How does a small helical protein grip a surface made largely of methionines, branched hydrocarbons and an aromatic ring? Such side chains offer few hydrogen bonds, so recognition must rely on matching shapes and excluding water. That is the problem posed by this site on Protein C10 from Euthyneura. Every structure and outcome here is computed from models of the interface, rather than measured.

Our target sequence: MMALGKSQFSLADCKVALREILDTYNVPENAARLEEARIASGNDMLKSMQNFFPLATQMQMQVIQRFGFLPDGEGLVQFTKAVRSYEEQDQDVRQLNDQLRSILIPSVNVPYPVSPTVNQNGVS

Our starting minibinder, 63 residues long: SNNMTPPERRRFMKGARKIFIGLLKDEAEELRRVGGVNRSLRESITILERQLREVQAAVAADQ

Predicted complex (target, then binder):
């Protein structure tokens, strides 16, 4: 958003926007849609990029337009850049953005089935 | 909601893919910076780097 007299995207705005995005993902209807997409994608990174990530970022787009970003790919890129700039300066932004990243990309750490009792009931 | 025309959705997807690739690169760099000789983190880095190559190749093939 570039109006003269300007609205700036402040550090405080960044924290609010990130928290609102996280809250949006926790709305029951949204959480159910994201869960379905996560299950369909599994840990497949291509499916995540094609199915899960666009759904999650479309929800993100709706939040950030209230903070003056265009509701399109350019707005998403500009928001992402602003968050990265603030997370270099502020631990709260870093912590919030870490939470966001953990939702947006799947963990590459596969739980080890190396427990000595991993076959506790004998079905594996 | 589906408020985007097909061209608008294509542009959105292009932006989203760019962001996604950037996130994977950032994760790989962070794991390398903090991982050192930790075997679990080295395995995670290897997996993530392979997946990044696959995603980048898929994006390039669409261009």
């Amino acid at each position: 958003m570039m109006a003269l007299g300007k609205s700036q995207f402040s550090l405080a705005d960044c924290k609010v926007a990130l928290r609102e995005i996280l809250d949006t993902y926790n709305v029951p209807e949204n959480a159910a849609r994201l869960e379905e997409a996560r299950i369909a994608s599994g840990n497949d990174m291509l499916k995540s990029m094609q199915n899960f990530f666009p759904l999650a970022t479309q929800m993100q787009m709706q939040v950030i337009q209230r903070f003056g970003f265009l509701p399109d790919g350019e707005g998403l890129v500009q928001f992402t850049k602003a968050v990265r700039s603030y997370e270099e300066q502020d631990q709260d932004v870093r912590q919030l953005n870490d939470q966001l990243r953990s939702i947006l990309i799947p963990s590459v750490n596969v739980p080890y089935p190396v427990s000595p009792t991993v076959n506790q009931n004998g079905v594996s | 909601s589906n408020n985007m025309t097909p061209p608008e959705r294509r542009r959105f997807m292009k932006g989203a893919r760019k962001i996604f690739i950037g996130l994977l690169k950032d994760e790989a760099e962070e794991l390398r910076r903090v991982g050192g000789v930790n075997r679990s983190l080295r395995e995670s880095i290897t997996i993530l780097e392979r997946q990044l190559r696959e995603v980048q190749a898929a994006v390039a093939a669409d261009q």

On the binder's first helix, F12 rests against target P54, T57, Q58, M61 and L76. Binder A16, I19, F20 and L23 surround target F53, and binder D26 forms a salt bridge with target R84. The second helix meets target M45, L46, M49, V108 and N109. We compare each mutant with the baseline, the best design so far.

## F12M

F12M is predicted to be deleterious. The first helix gives up the ring lying against target P54, M61 and their neighbors, and the mutant cannot be placed reliably. Methionine is also hydrophobic, but its flexible chain may be a poor replacement for a flat ring.

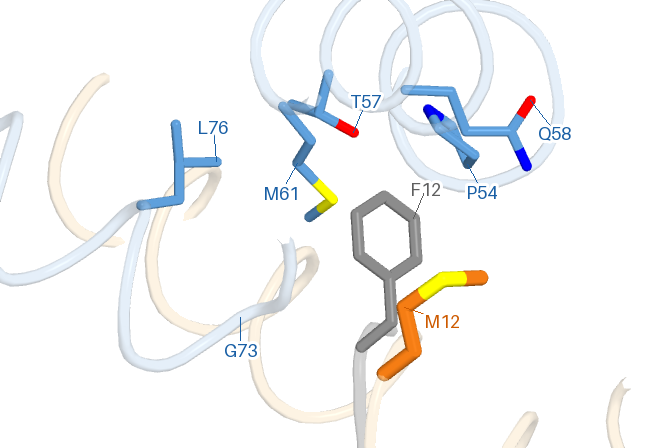
F12M near target P54, M61 and L76, with the old side chain gray, the new one orange and target residues blue. These views use one predicted model apiece and draw its polar contacts as dashes; the text follows the consensus of the predictions, so the two can differ.

## F12S

With F12S, predicted affinity decreases. Serine is small and polar, and probably leaves the patch between target P54 and L76 uncovered, although the modelled complex is too uncertain to show this.

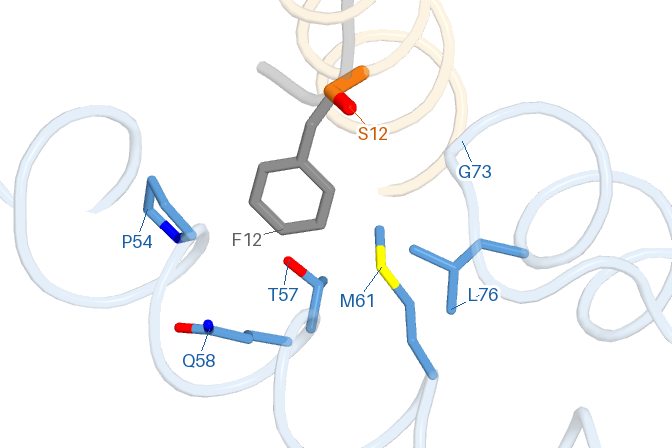
F12S beside target P54, T57, M61 and L76.

## G22Q+L23V+D26G

G22Q+L23V+D26G underperforms in silico, with no dependable binding geometry. Valine shortens a side chain touching target F53, R101, L104 and I105, while glycine removes the charge paired with target R84 and may loosen the helix. Binder G22 has no steady contact to lose. We cannot separate the three effects.

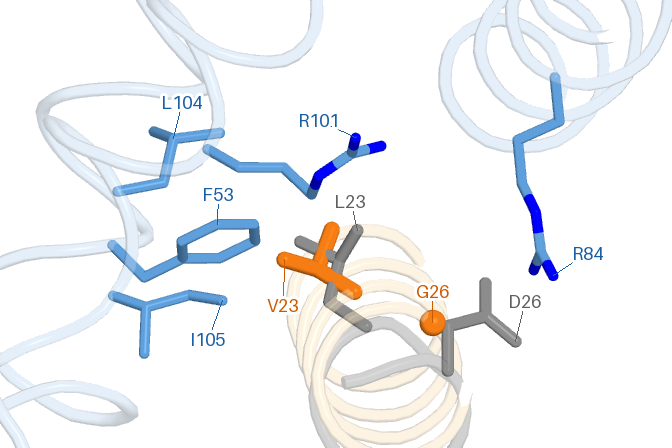
L23V and D26G with target F53, R84 and I105.

## F12I+R17A+L23Y

F12I+R17A+L23Y is expected to hurt, and its placement is unresolved. The binder loses its ring at 12 and the long side chain lying against target M49, while a bulky phenol replaces the leucine beside target F53. Lost packing and crowding are both plausible.

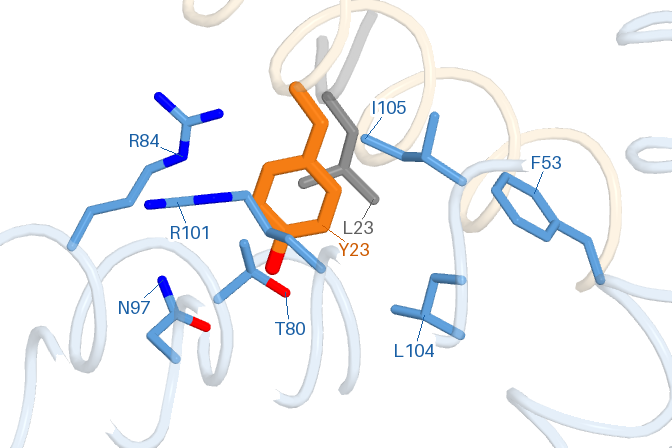
L23Y among target F53, R101, L104 and I105.

## I19M

Predicted affinity falls with I19M. The original isoleucine touches target F53, L76 and V77, whereas the mutant yields no trustworthy arrangement. This spot may prefer a compact, branched shape to a longer, floppier one.

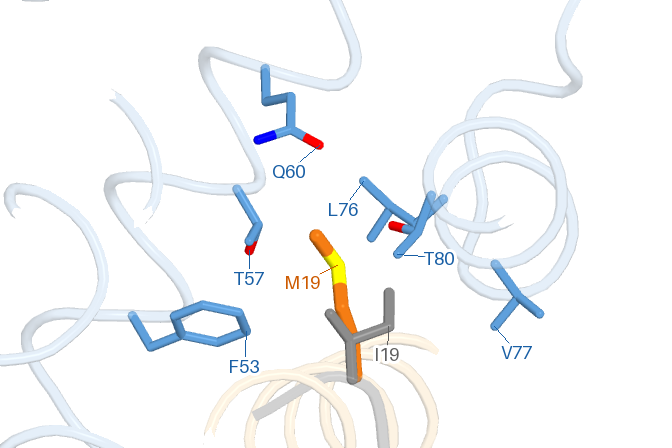
I19M facing target F53, L76 and V77.

## R9Y

R9Y is predicted to be neutral. Near the start of the first helix, arginine only grazes target Q58, and tyrosine just brushes Q58 and P54. Neither seems to bury enough surface to matter, so we keep the baseline.

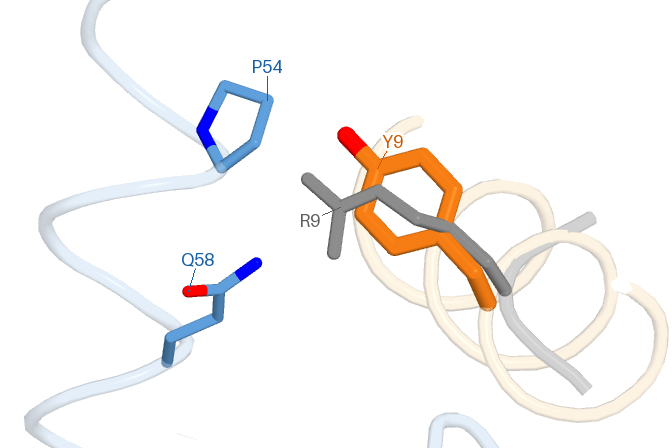
R9Y near target P54 and Q58.

## G22F

G22F leaves predicted affinity about the same and is not retained. Where glycine has no steady partner, the ring reaches target V77, T80 and K81. The binder shifts, however, and among other changes its I19 gains target G73, while its F12 loses target L76 and its L23 loses target I105. Gains and losses may cancel.

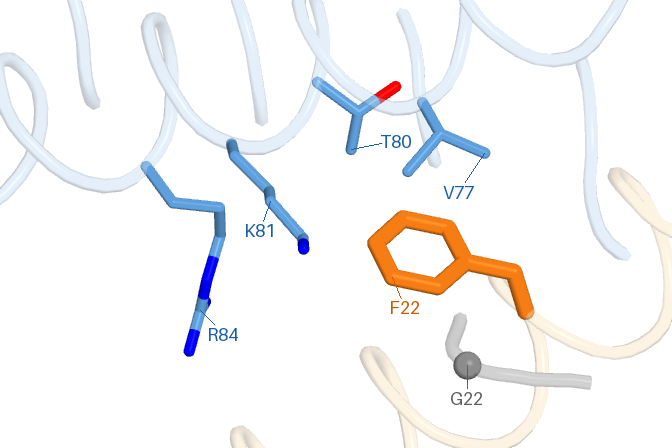
G22F alongside target V77, T80 and K81.

## F20R+L23F+L48G

F20R+L23F+L48G is expected to reduce affinity sharply, and no convincing complex emerges. Binder F20 normally nestles among target M45, S48, M49, F53 and I105, where burying a charge would probably be costly. But the mutant also enlarges position 23 and removes the second-helix leucine touching target V108, so the cause may be shared.

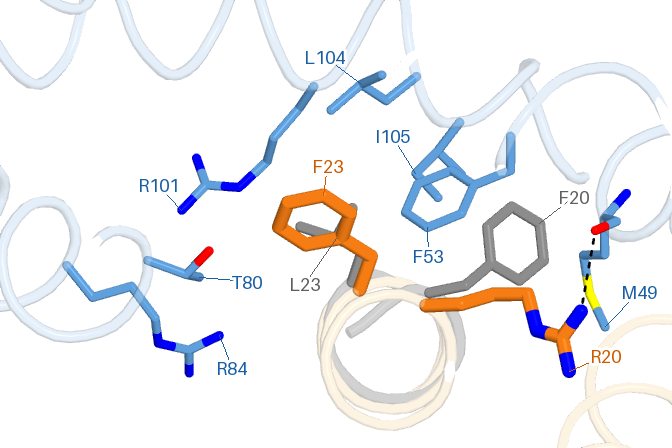
F20R and L23F with target M49, F53 and I105.

## L41I

With L41I, predicted affinity increases greatly. Neither side chain at this second-helix position touches the target consistently, and the one contact change is that binder I47 loses target V108. The contacts do not explain the gain, though altered packing within the binder is conceivable. L41I enters the baseline.

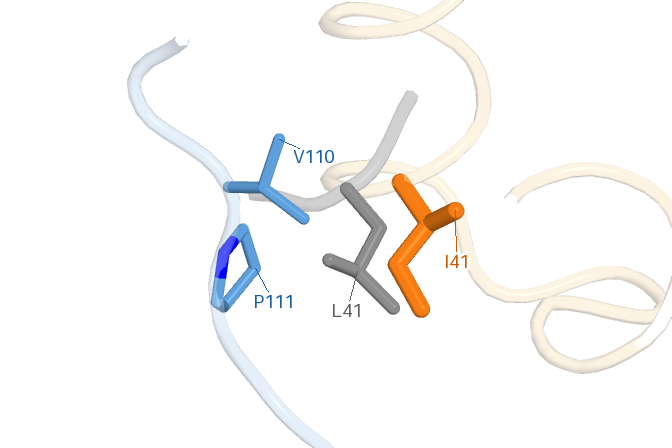
L41I with target V110 and P111.

## F20R+L31Y+L48M

F20R+L31Y+L48M underperforms badly in silico and cannot be positioned with confidence. Binder L31 has no regular target partner and L48 only skims target V108. Suspicion therefore falls again on arginine replacing the well-packed ring at 20, though that substitution is not tested alone.

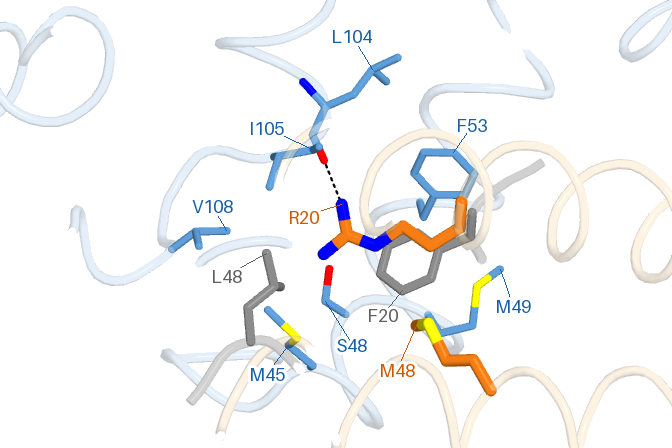
F20R and L48M near target M45, F53 and V108.

## S40H

S40H makes no appreciable difference to predicted affinity. On the second helix, serine has only a glancing contact with target P111, and histidine finds no lasting partner. The position appears peripheral, and serine stays.

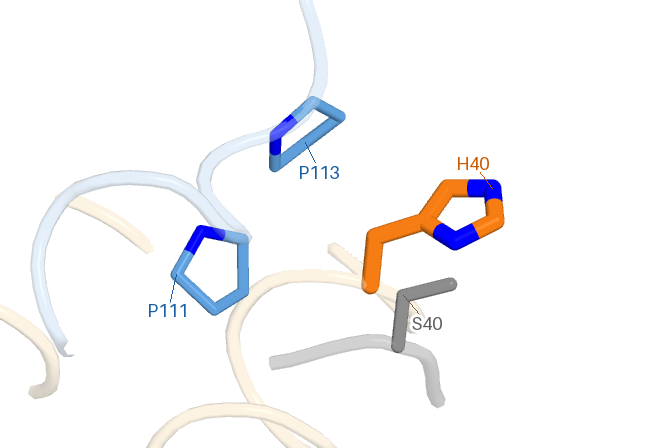
S40H with target P111 and P113.

## E54F

E54F is predicted to be strongly deleterious, leaving the binding mode uncertain. This second-helix glutamate has no stable target contact, so the interface offers no direct explanation. Exchanging a charge for a large hydrophobic ring might disturb the binder itself.

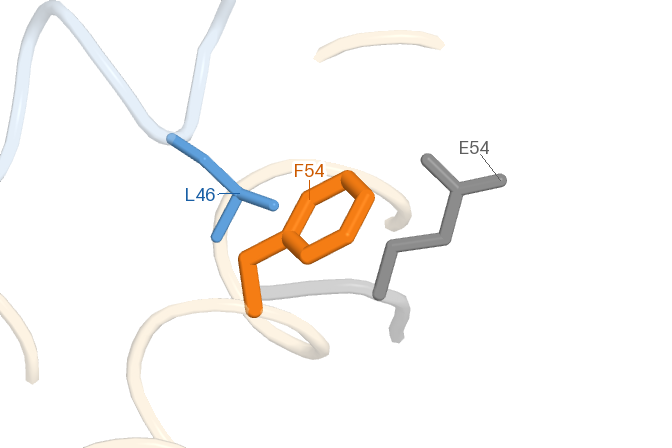
E54F laid onto the earlier design's pose, with target L46.

## E8Q

E8Q is expected to neither help nor hurt. Neither glutamate nor glutamine engages the target from this early first-helix position, suggesting that the charge is dispensable. The baseline stands.

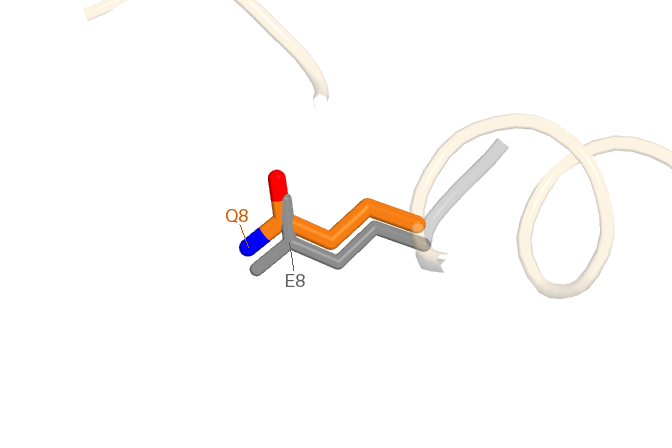
E8Q, with no target residue close enough to draw.

## A16L

Predicted affinity drops steeply with A16L. Alanine touches target F53, and leucine extends to P54 and T57 as well. Meanwhile binder F12 loses target P54, T57 and L76. Although the second helix gains contacts with target L46 and V108, the likely story is that leucine crowds a neighboring anchor out of place.

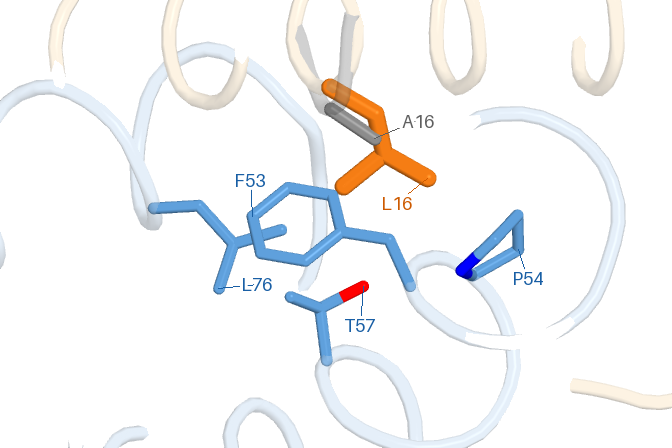
A16L against target F53, P54 and T57.

## L23F+Q51F+V59S

L23F+Q51F+V59S is expected to hurt considerably. The ring at 23 keeps leucine's target partners, and the ring at 51 still meets target M45. Serine gives up valine's contact with target M49, while binder I47 regains target V108. Lost hydrophobic cover or awkwardly fitting rings could be responsible.

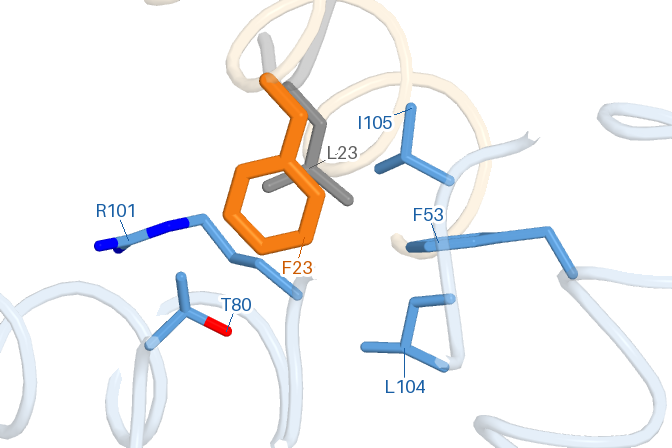
L23F among target F53, R101, L104 and I105.

## R9W+R17N+L23I

R9W+R17N+L23I outperforms the baseline in silico. Tryptophan lightly touches target P54 and Q58, where the baseline's arginine has no steady contact. Asparagine preserves the contact with target M49, and isoleucine keeps target F53, R101 and I105 but releases L104.

The second helix also changes partners: its S44 gains target M45, and its I47 and L48 gain target L46, while its Q51 and V55 leave M45 and V55 also leaves M49. This repacking may contribute, but no single substitution can claim the credit. All three join L41I in the baseline.

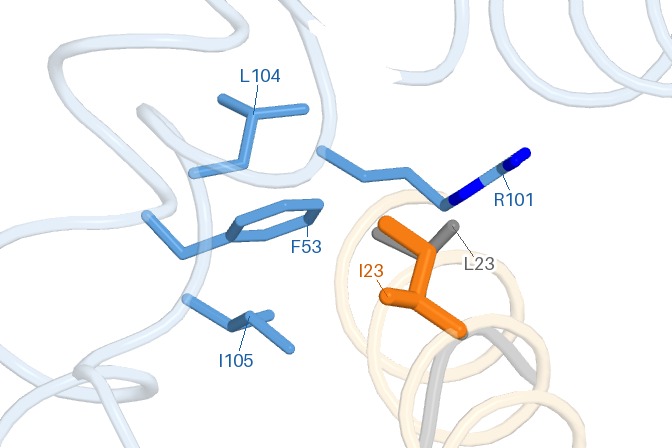
L23I beside target F53, R101, L104 and I105.

## F20L

F20L is expected to reduce affinity. Leucine still meets target M49, F53 and I105, but no longer reaches M45 or S48. Binder I41 picks up M45, yet binder A16 and I23 lose F53, and N17 loses M49. The full ring seems to help seat its neighbors too.

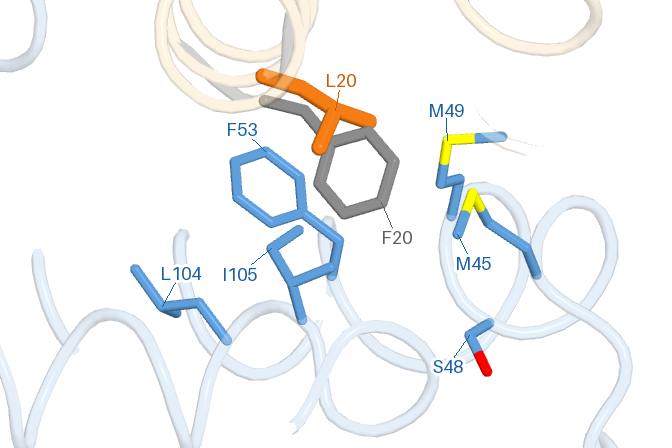
F20L with target M45, S48, M49, F53 and I105.

## F12Y+F20I+E27I

For F12Y+F20I+E27I, predicted affinity decreases markedly, and the new contacts cannot be trusted. Both well-packed phenylalanines change, one gaining a hydroxyl and the other losing its ring. These seem likelier causes than replacing E27, which only grazes target I105 and N109.

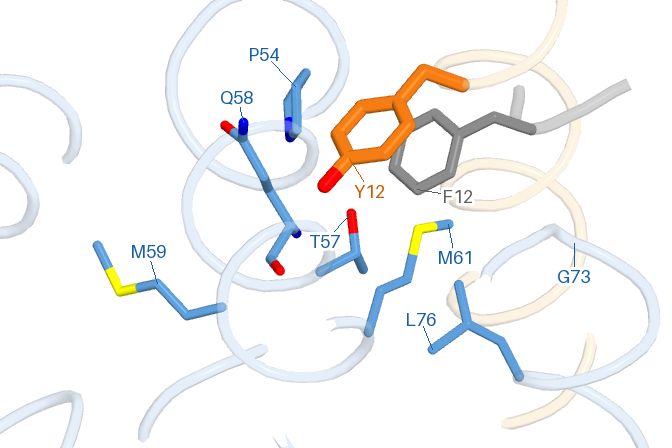
F12Y near target P54, T57, M61 and L76.

## W9F+F12Y+F20I

W9F+F12Y+F20I is predicted to be highly deleterious. Tyrosine hydrogen-bonds to target T57 and the backbone of P54, but loses Q58 and L76. Isoleucine keeps only target F53 and I105, and position 9 loses its light contacts. The binder shifts, gaining some second-helix packing, while its M13 leaves P54 and its I19 and I23 leave F53. The new hydrogen bonds apparently cannot repay the lost packing.

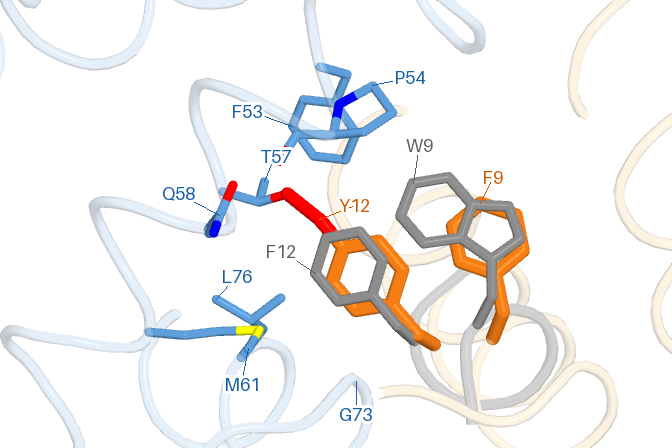
F12Y and W9F with target P54, T57, Q58 and M61.

## What the predictions favor

The best design carries R9W+R17N+L23I+L41I, far outperforms the start in silico and has a confidently modelled interface.

Its sequence: SNNMTPPEWRRFMKGANKIFIGILKDEAEELRRVGGVNRSIRESITILERQLREVQAAVAADQ

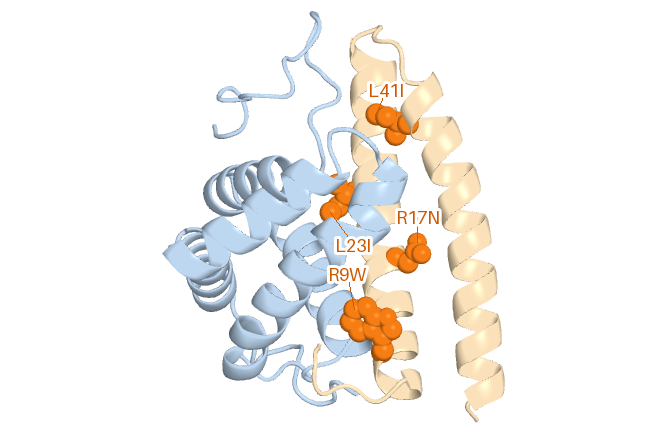
The final complex, with the target pale blue, the binder pale orange and side chains that differ from the start as orange spheres.

The predictions favor two phenylalanine anchors on the binder's first helix: F12 against target P54, M61 and L76, and F20 among target M45, M49, F53 and I105. Around target F53, they favor a small alanine at binder position 16, isoleucine at 19, and isoleucine or leucine at 23. Binder D26 retains its salt bridge to target R84, though its contribution is never isolated.

On the second helix, S44, I47 and L48 cover target M45, L46 and M49. Isoleucine at 41 and glutamate at 54 are preferred to the alternatives tried despite lacking steady target contacts, while positions 8, 9, 22 and 40 tolerate the single substitutions tested.

The models argue against replacing either anchor, crowding position 16 or making 19 more flexible, and every combination with a charge at 20 or a ring at 23 underperforms. Above all, they favor preserving the existing hydrophobic fit over adding contacts that displace it.